# A nanobody against an Atopobacter phocae helix-turn-helix protein

The target was a helix-turn-helix domain-containing protein from Atopobacter phocae: MRKNKRHSANELMYFIDLYLISGIPYVELQENYGLKLNDKNFRKYLNKYRLHGPSALISKGTNNNYSEVFKKKIIDEHLIDDASYLELAMKYNIPSDSTVRSWVLKY

The starting nanobody, numbered sequentially, was: AVQLQASGGGFVQPGGSLRLSCAASGFTSSLQLMGWFRQAPGKEREFVSAIRLINGNTYYADSVKGRFTISRDNSKNTVYLQMNSLRAEDTATYYCAASDSFFVTLNEGFNYWGQGTQVTVSS

The predicted pose of the binder on its target:
């Protein structure tokens, strides 16, 4: 029986950076750094990231019914705090930064 | 284009501390990573530390873990390297480096480099 393991896009980037920049082998990432993916799935995300960038690390199964309060919080972070659409999509696990862009443009 | 300006090097006794700064200017909104490398005479350049700008995650070479801390200011255009418990083997020219690529490995993808700043640790 398989258990679903989930990491945020920022956590996946952390593990990928440890692997590529700090030279930490996969076994150590799993045993000592809290990586919850098997080797196959870690390699899959690494390849998606290399080919498609950080947005490829965001979960696709997120519910699209966002409250108006939640949208306004994110719009305010963009307009007032200068956070980018991609930064906000990764921070709040929104599958596409174009969704964040559409909220800002309609505001 | 991005320009990097490193500062803060100097002479220090073993056990001492120094703080390096690196300021980025130009098209800095494209930057994904900033960090530090060092090179001693007759040795290959080696990774010291880096910070991922989108999320603030930090990375260190084993030789400096627990002694060095990388950080950034709120603008994300300046990074600092706090170097504590300095040892003679930390003597090197320290280089600030940056990448506008998301996918980065050691010595591949760091495509902007500052002038070096000398750190000398002498007993």
């Amino acid at each position: 029986m398989r258990k679903n393991k989930r990491h945020s896009a920022n956590e996946l980037m952390y593990f990928i950076d440890l692997y590529l920049i700090s030279g930490i082998p996969y076994v150590e990432l799993q045993e000592n750094y809290g990586l919850k993916l098997n080797d196959k799935n870690f390699r899959k995300y690494l390849n998606k990231y290399r080919l498609h960038g950080p947005s490829a690390l965001i979960s696709k199964g997120t519910n699209n019914n966002y409250s108006e309060v939640f949208k306004k919080k994110i719009i305010d972070e963009h307009l007032i705090d200068d956070a980018s659409y991609l930064e906000l999509a990764m921070k709040y696990n929104i599958p596409s930064d174009s969704t964040v862009r559409s909220w800002v443009l309609k505001y | 284009a991005v320009q990097l300006q490193a500062s803060g090097g100097g002479f220090v006794q073993p056990g001492g501390s120094l703080r390096l700064s690196c300021a980025a200017s130009g098209f800095t909104s494209s930057l994904q990573l900033m960090g530090w490398f060092r090179q001693a005479p007759g040795k290959e350049r080696e990774f010291v530390s880096a910070i991922r700008l989108i999320n603030g995650n930090t990375y260190y070479a084993d030789s400096v873990k627990g002694r060095f801390t990388i950080s950034r200011d709120n603008s994300k255009n300046t990074v600092y390297l706090q170097m504590n418990s300095l040892r003679a083997e930390d003597t090197a020219t320290y280089y600030c480096a940056a990448s506008d690529s998301f996918f980065v490995t050691l010595n591949e993808g760091f495509n902007y480099w500052g002038q070096g700043t000398q750190v000398t640790v002498s007993s």

Every structure and binding outcome described here was computed, not measured.

## CDR3 and the surface around target I21 and Y49

The first substitution, F103Y, altered a CDR3 ring that rested on target L20, Y49 and R50. It was predicted to be binding-neutral. Tyrosine kept the same partners, and the starting sequence remained the working design.

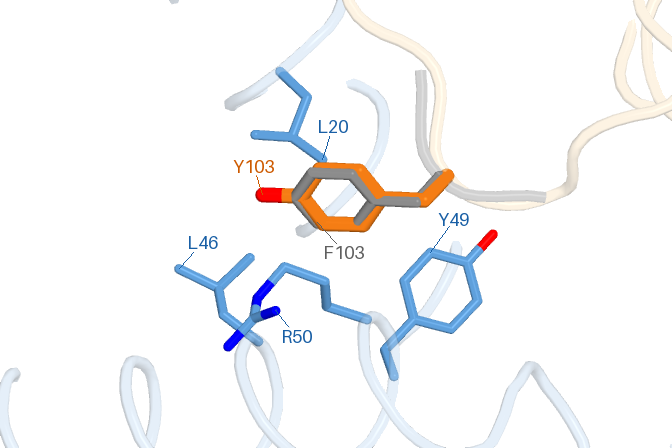
F103Y beside target L20, L46, Y49 and R50, with the old side chain gray, the new one orange and target residues blue. Throughout, dashed lines are the polar contacts of just the one model drawn; some don't hold up in repeat predictions, and the text doesn't count them.

F102Y changed the adjacent ring, which lay against target Y49, P54 and L86 while its backbone hydrogen-bonded to Y49. In the model, this variant bound about as strongly as the working design. The added hydroxyl found no partner, and the substitution was not kept.

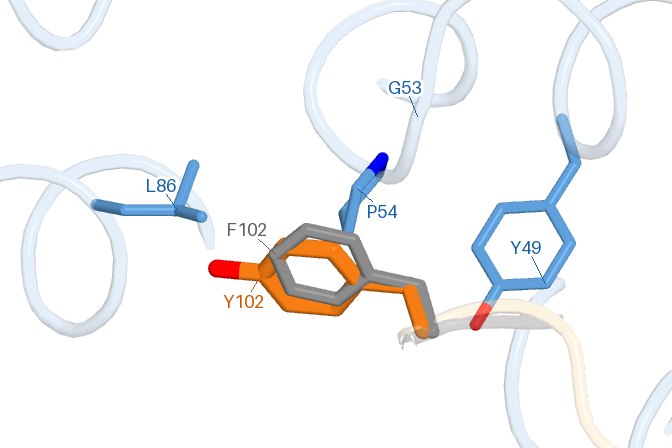
F102Y beside target Y49, G53, P54 and L86.

L33W/Y59M/T105I replaced L33, which touched target I21; Y59, which met target Y14, D17 and L18; and T105, which touched target L20. Predicted binding went down sharply. No reliable pose emerged, so contacts could not explain the loss.

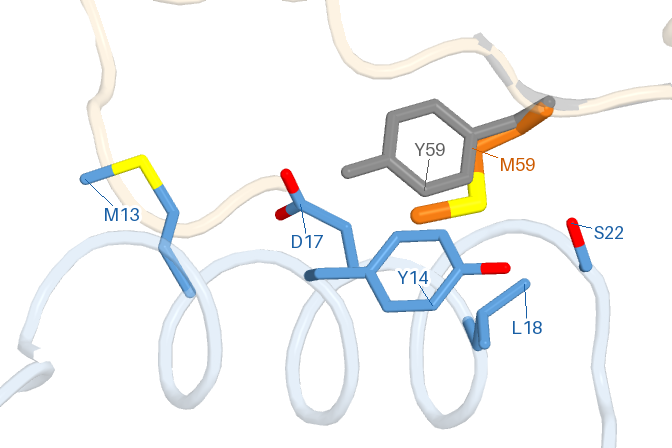
Y59M, overlaid on the earlier pose, near target M13, Y14, D17, L18 and S22.

In V104I/T105K/E108G, the old valine and threonine touched target I21 and L20 respectively, while the glutamate had no steady partner. Computed binding strength shrank greatly, and the nanobody could not be placed with confidence. A charged lysine may have suited the leucine surface poorly, but it was never tested alone.

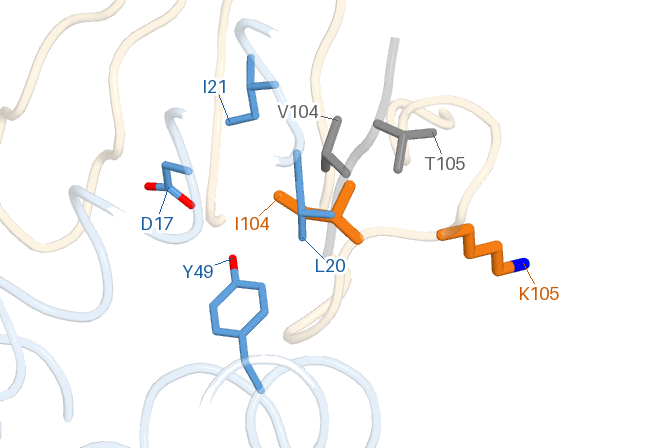
V104I/T105K near target D17, L20, I21 and Y49.

## CDR1, CDR2 and the helix bearing target D17

F27R replaced a CDR1 phenylalanine that had no lasting target contact. The modelled variant seemed to bind about as strongly as the working design. Arginine also went unpartnered and was not retained.

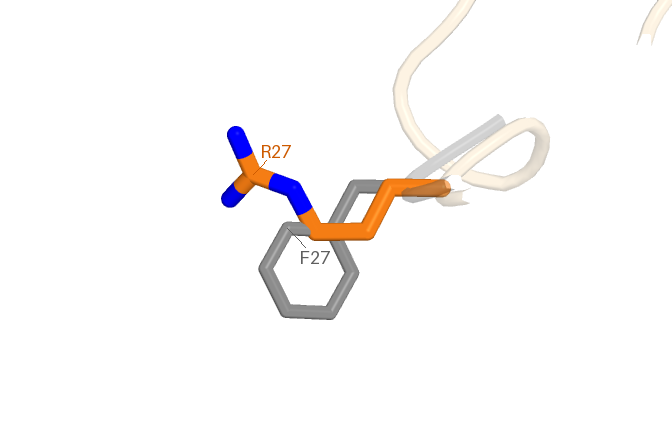
F27R, with no target residue close enough to draw.

R52K changed a CDR2 arginine that lay on target M13, formed a salt bridge with D17 and hydrogen-bonded to Y49. It was a large loss for predicted binding. Lysine kept all these partners, so the contacts alone did not explain the result. Arginine's flat guanidinium group may have linked target D17 and Y49 with better geometry.

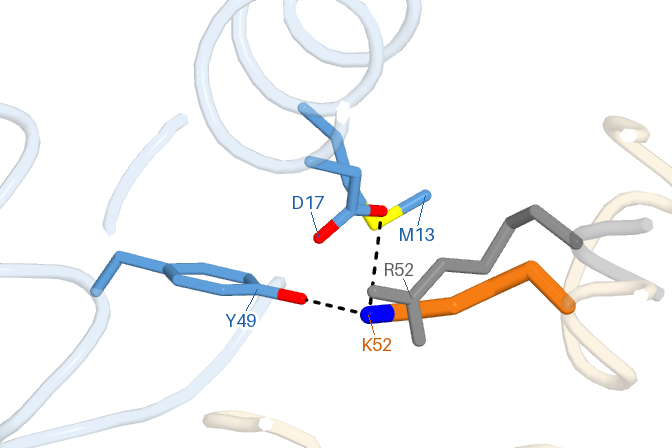
R52K beside target M13, D17 and Y49.

G56D put an acid in place of a CDR2 glycine without steady target contacts. The variant was expected to bind about as strongly as the working design. Aspartate likewise engaged nothing on the target and was left out.

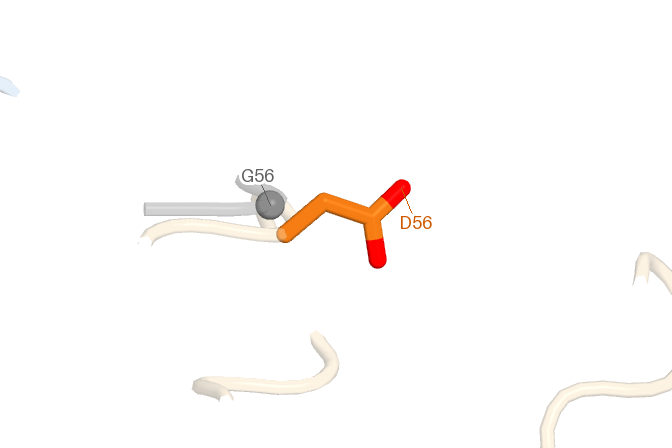
G56D, with no target residue close enough to draw.

Y59M, now alone, removed a ring that lay across target Y14, D17 and L18 and hydrogen-bonded to D17. Predicted binding went up, and the variant became the working design. Methionine settled against target D17 and I21, suggesting that a flexible nonpolar chain reaching I21 outweighed the lost hydrogen bond.

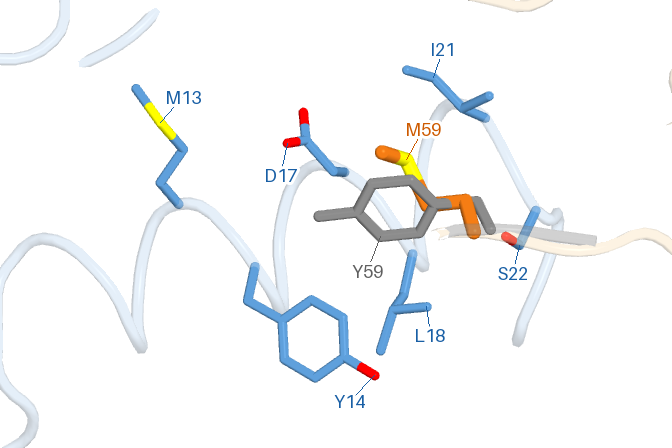
Y59M beside target M13, Y14, D17, L18, I21 and S22.

## The binding loops and the target stretch from K73 to N93

F27R/Q32N/F103Y changed two CDR1 residues without steady partners and the CDR3 ring then touching target L20, L46, Y49 and R50. Modelled binding strength grew, and all three substitutions were carried forward.

R27 now hydrogen-bonded to the backbone of target D81 and formed a salt bridge with E87, while binder N32 bonded to target K73 and Y92. Binder S29 engaged target K73, E77 and D81, and binder I54 left target L86 and E87. Y103 added no partners. The newly anchored CDR1 probably explained the gain. F27R and F103Y had each been neutral, but N32 was never isolated, so the credit belonged to the combination.

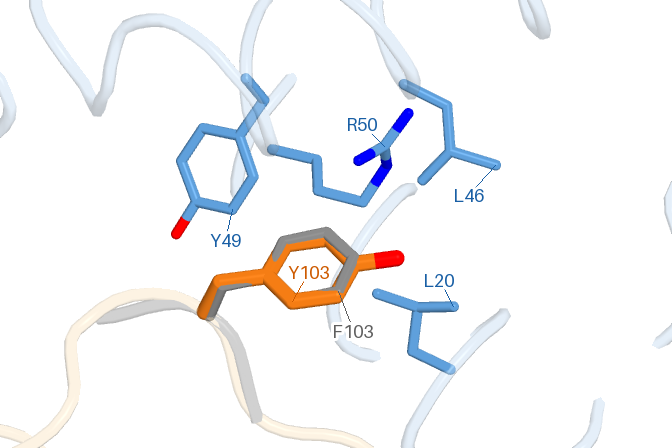
F103Y near target L20, L46, Y49 and R50, with the old binder overlaid on the new pose.

D100E lengthened a CDR3 residue whose backbone hydrogen-bonded to target K91. In the prediction, the variant appeared to bind far less strongly than the working design. The bond survived, leaving the loss unexplained by contacts; perhaps the shorter aspartate helped shape the loop.

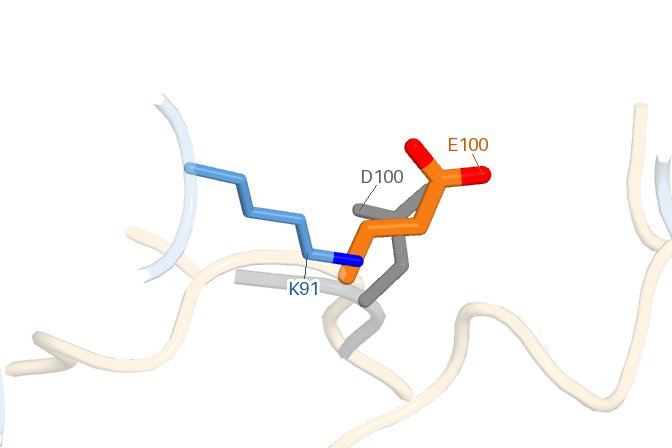
D100E beside target K91.

N55T altered a CDR2 residue that only grazed target N10 and M13. It was a loss for computed binding. Threonine leaned on target N10 and binder I54 reached target K73, but binder L33 lost target I21. The branched side chain may have nudged the loops into a poorer fit.

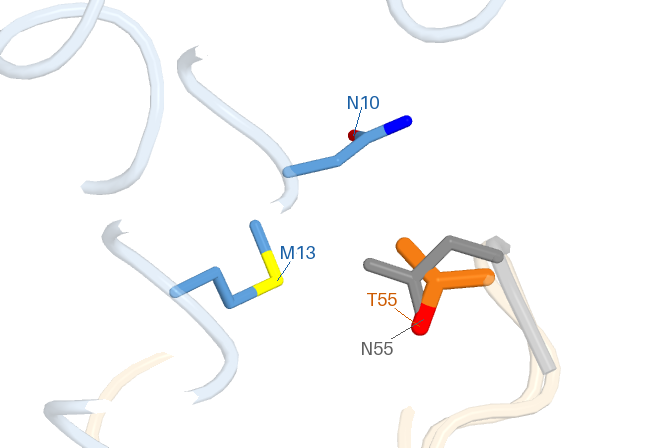
N55T beside target N10 and M13.

F102H replaced a ring that by now rested on target Y49, P54 and Y92. The variant was predicted to bind less strongly than the working design. Histidine bonded to the backbone of target R50 and touched G53, but the pose shifted and binder R27 lost target D81 and E87. The smaller, more polar ring probably filled the site less well.

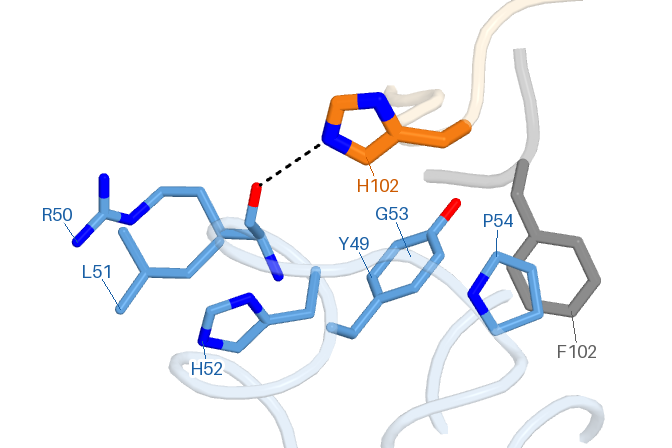
F102H near target Y49 through P54, with the old binder overlaid on the new pose.

S29I/N57L/M59K replaced S29, which engaged target K73, E77 and D81; N57, which touched target Y14; and M59, which lay on target D17 and I21. Predicted binding fell steeply, and no dependable pose remained. Bulk in the polar CDR1 site or charge beside target I21 could have contributed.

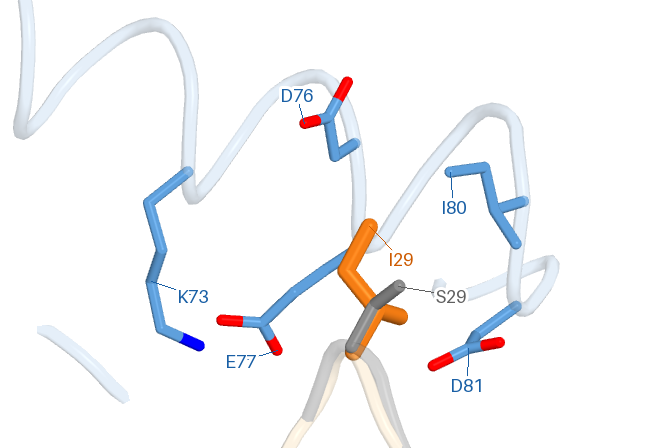
S29I, overlaid on the earlier pose, near target K73, D76, E77, I80 and D81.

I54E/D100E/L106F changed I54, then against target Y66 and V69; D100, bonded to target K91; and L106, which touched target I21 and shared a backbone hydrogen bond with L20. Modelled binding strength shrank markedly. F106 preserved the leucine's contacts, but E54 and E100 had no steady partners and R27 lost its hold. D100E had been costly alone, and a charge at the nonpolar site of I54 may have added to the penalty.

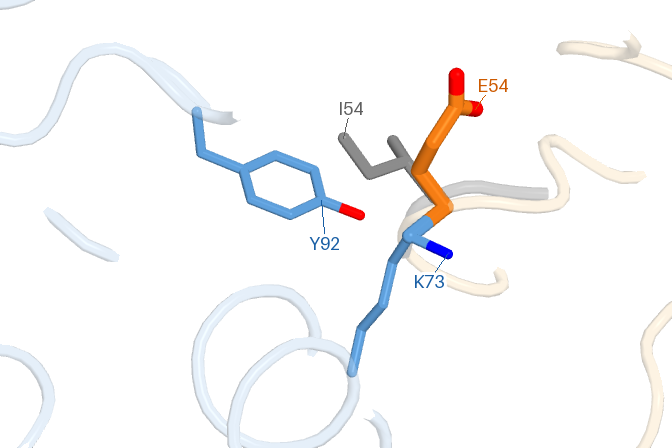
I54E near target K73 and Y92, with the old binder overlaid on the new pose.

R27F reverted the arginine that met target D81 and E87. The computed variant seemed to bind less strongly than the working design. Phenylalanine found no partner, binder S29 let go, and binder I54 returned to target M13, L86 and E87. Arginine, once neutral, apparently now helped hold CDR1 in place.

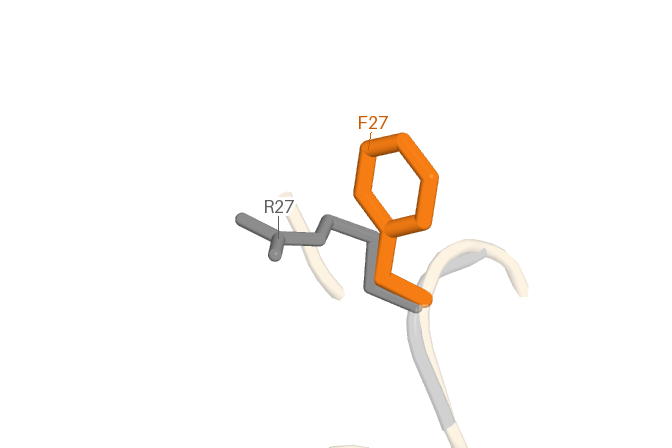
R27F, with the old binder overlaid on the new pose and no target residue close enough to draw.

F102Y was tried again, this time with the phenylalanine lying on target Y49, P54 and Y92. It was a gain for predicted binding and joined the working design. Tyrosine kept that packing, added target G53 and K91, and hydrogen-bonded to target N93 and the backbones of Y49, R50 and G53. The pose adopted since its earlier test had probably brought polar partners within reach of the hydroxyl.

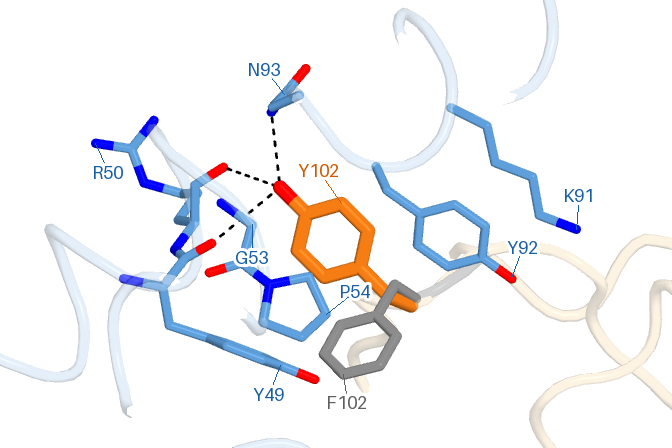
F102Y beside target Y49, R50, G53, P54, K91, Y92 and N93.

## CDR1 and the edge at target D81

T28I/S29I/D100A replaced T28, which brushed target D81; S29, whose backbone bonded to target K73 and D81; and D100, whose backbone bonded to target K91. Computed binding dropped sharply. None of the new residues held a steady contact, and binder R27 and S30 lost target D81. The small polar side chains may have supported the loop shapes needed for backbone bonding.

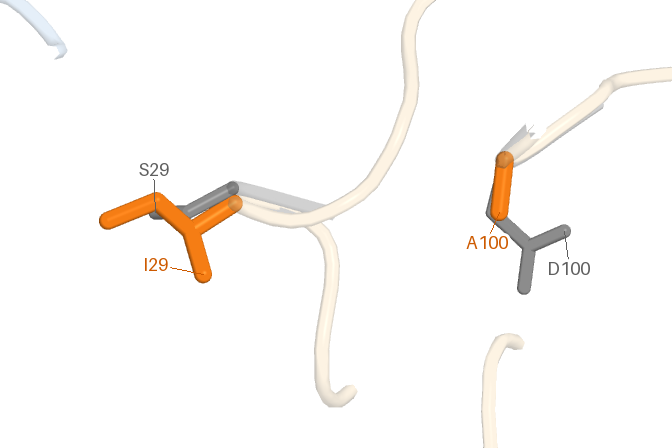
S29I/D100A, with the old binder overlaid on the new pose and no target residue close enough to draw.

R27Y/N32W/Y103M changed R27, bonded to target D81; N32, bonded to target K73 and Y92; and Y103, resting on target L20, Y49 and R50. Expected binding strength diminished greatly. M103 kept the same partners, but Y27 had none, W32 lay on target P54 and L86, and binder S29 detached. Loss of the polar CDR1 network was the likeliest cause.

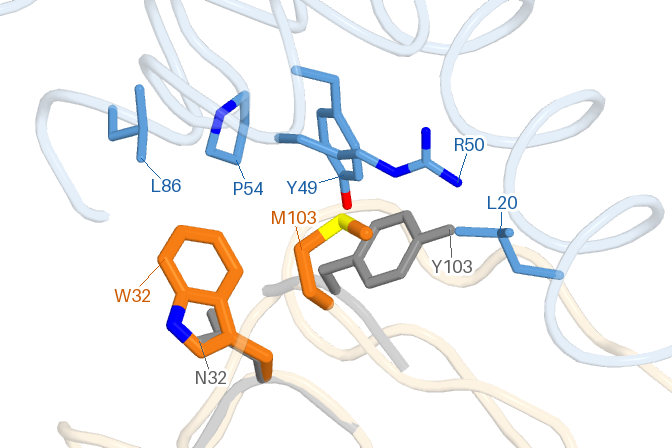
N32W/Y103M near target L20, Y49, R50, P54 and L86, with the old binder overlaid on the new pose.

R27K exchanged the arginine that touched target D81 and bonded to its backbone. In the model, the variant appeared to bind about as strongly as the working design, which was retained. Lysine still touched target D81, and binder S29 gained a hydrogen bond to that residue. Either long, positive side chain seemed to suit this acidic edge.

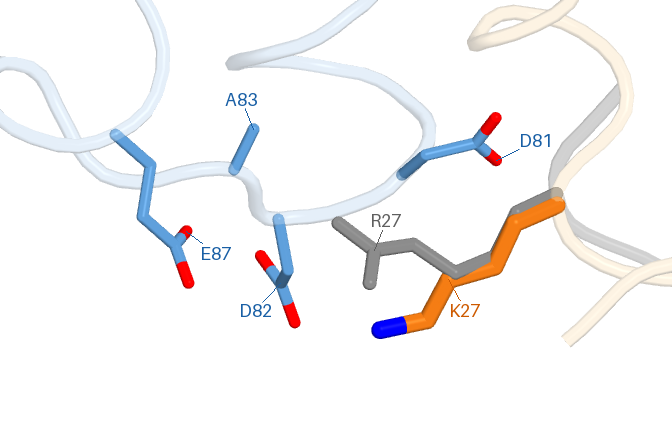
R27K beside target D81, D82, A83 and E87.

## The whole interface

The best design carried F27R/Q32N/Y59M/F102Y/F103Y and was predicted to bind far more strongly than the start: AVQLQASGGGFVQPGGSLRLSCAASGRTSSLNLMGWFRQAPGKEREFVSAIRLINGNTMYADSVKGRFTISRDNSKNTVYLQMNSLRAEDTATYYCAASDSYYVTLNEGFNYWGQGTQVTVSS

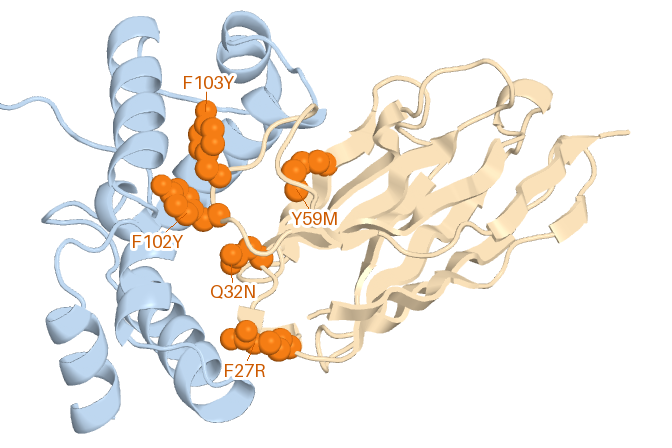
The final complex, with the target pale blue, the binder pale orange and side chains that differ from the start as orange spheres.

The predictions favored a binder that combined nonpolar packing with a polar anchor. Around target D17, L20 and I21, they preferred arginine at binder position 52 and methionine at 59, and accepted either phenylalanine or tyrosine at 103. Toward target K73, D81 and Y92, they favored a CDR1 with arginine or lysine at 27, together with the small polar S29 and N32. With that loop anchored, tyrosine was the best residue tried at 102, offering both a ring to pack and a hydroxyl to bond.

The substitutions to avoid in these models were R52K, D100E, N55T and F102H, conservative though they looked. Combinations that put bulky hydrophobic residues into CDR1, or charges against the nonpolar contacts of binder positions 54, 59 and 105, were also disfavored, although the share of each substitution remained uncertain.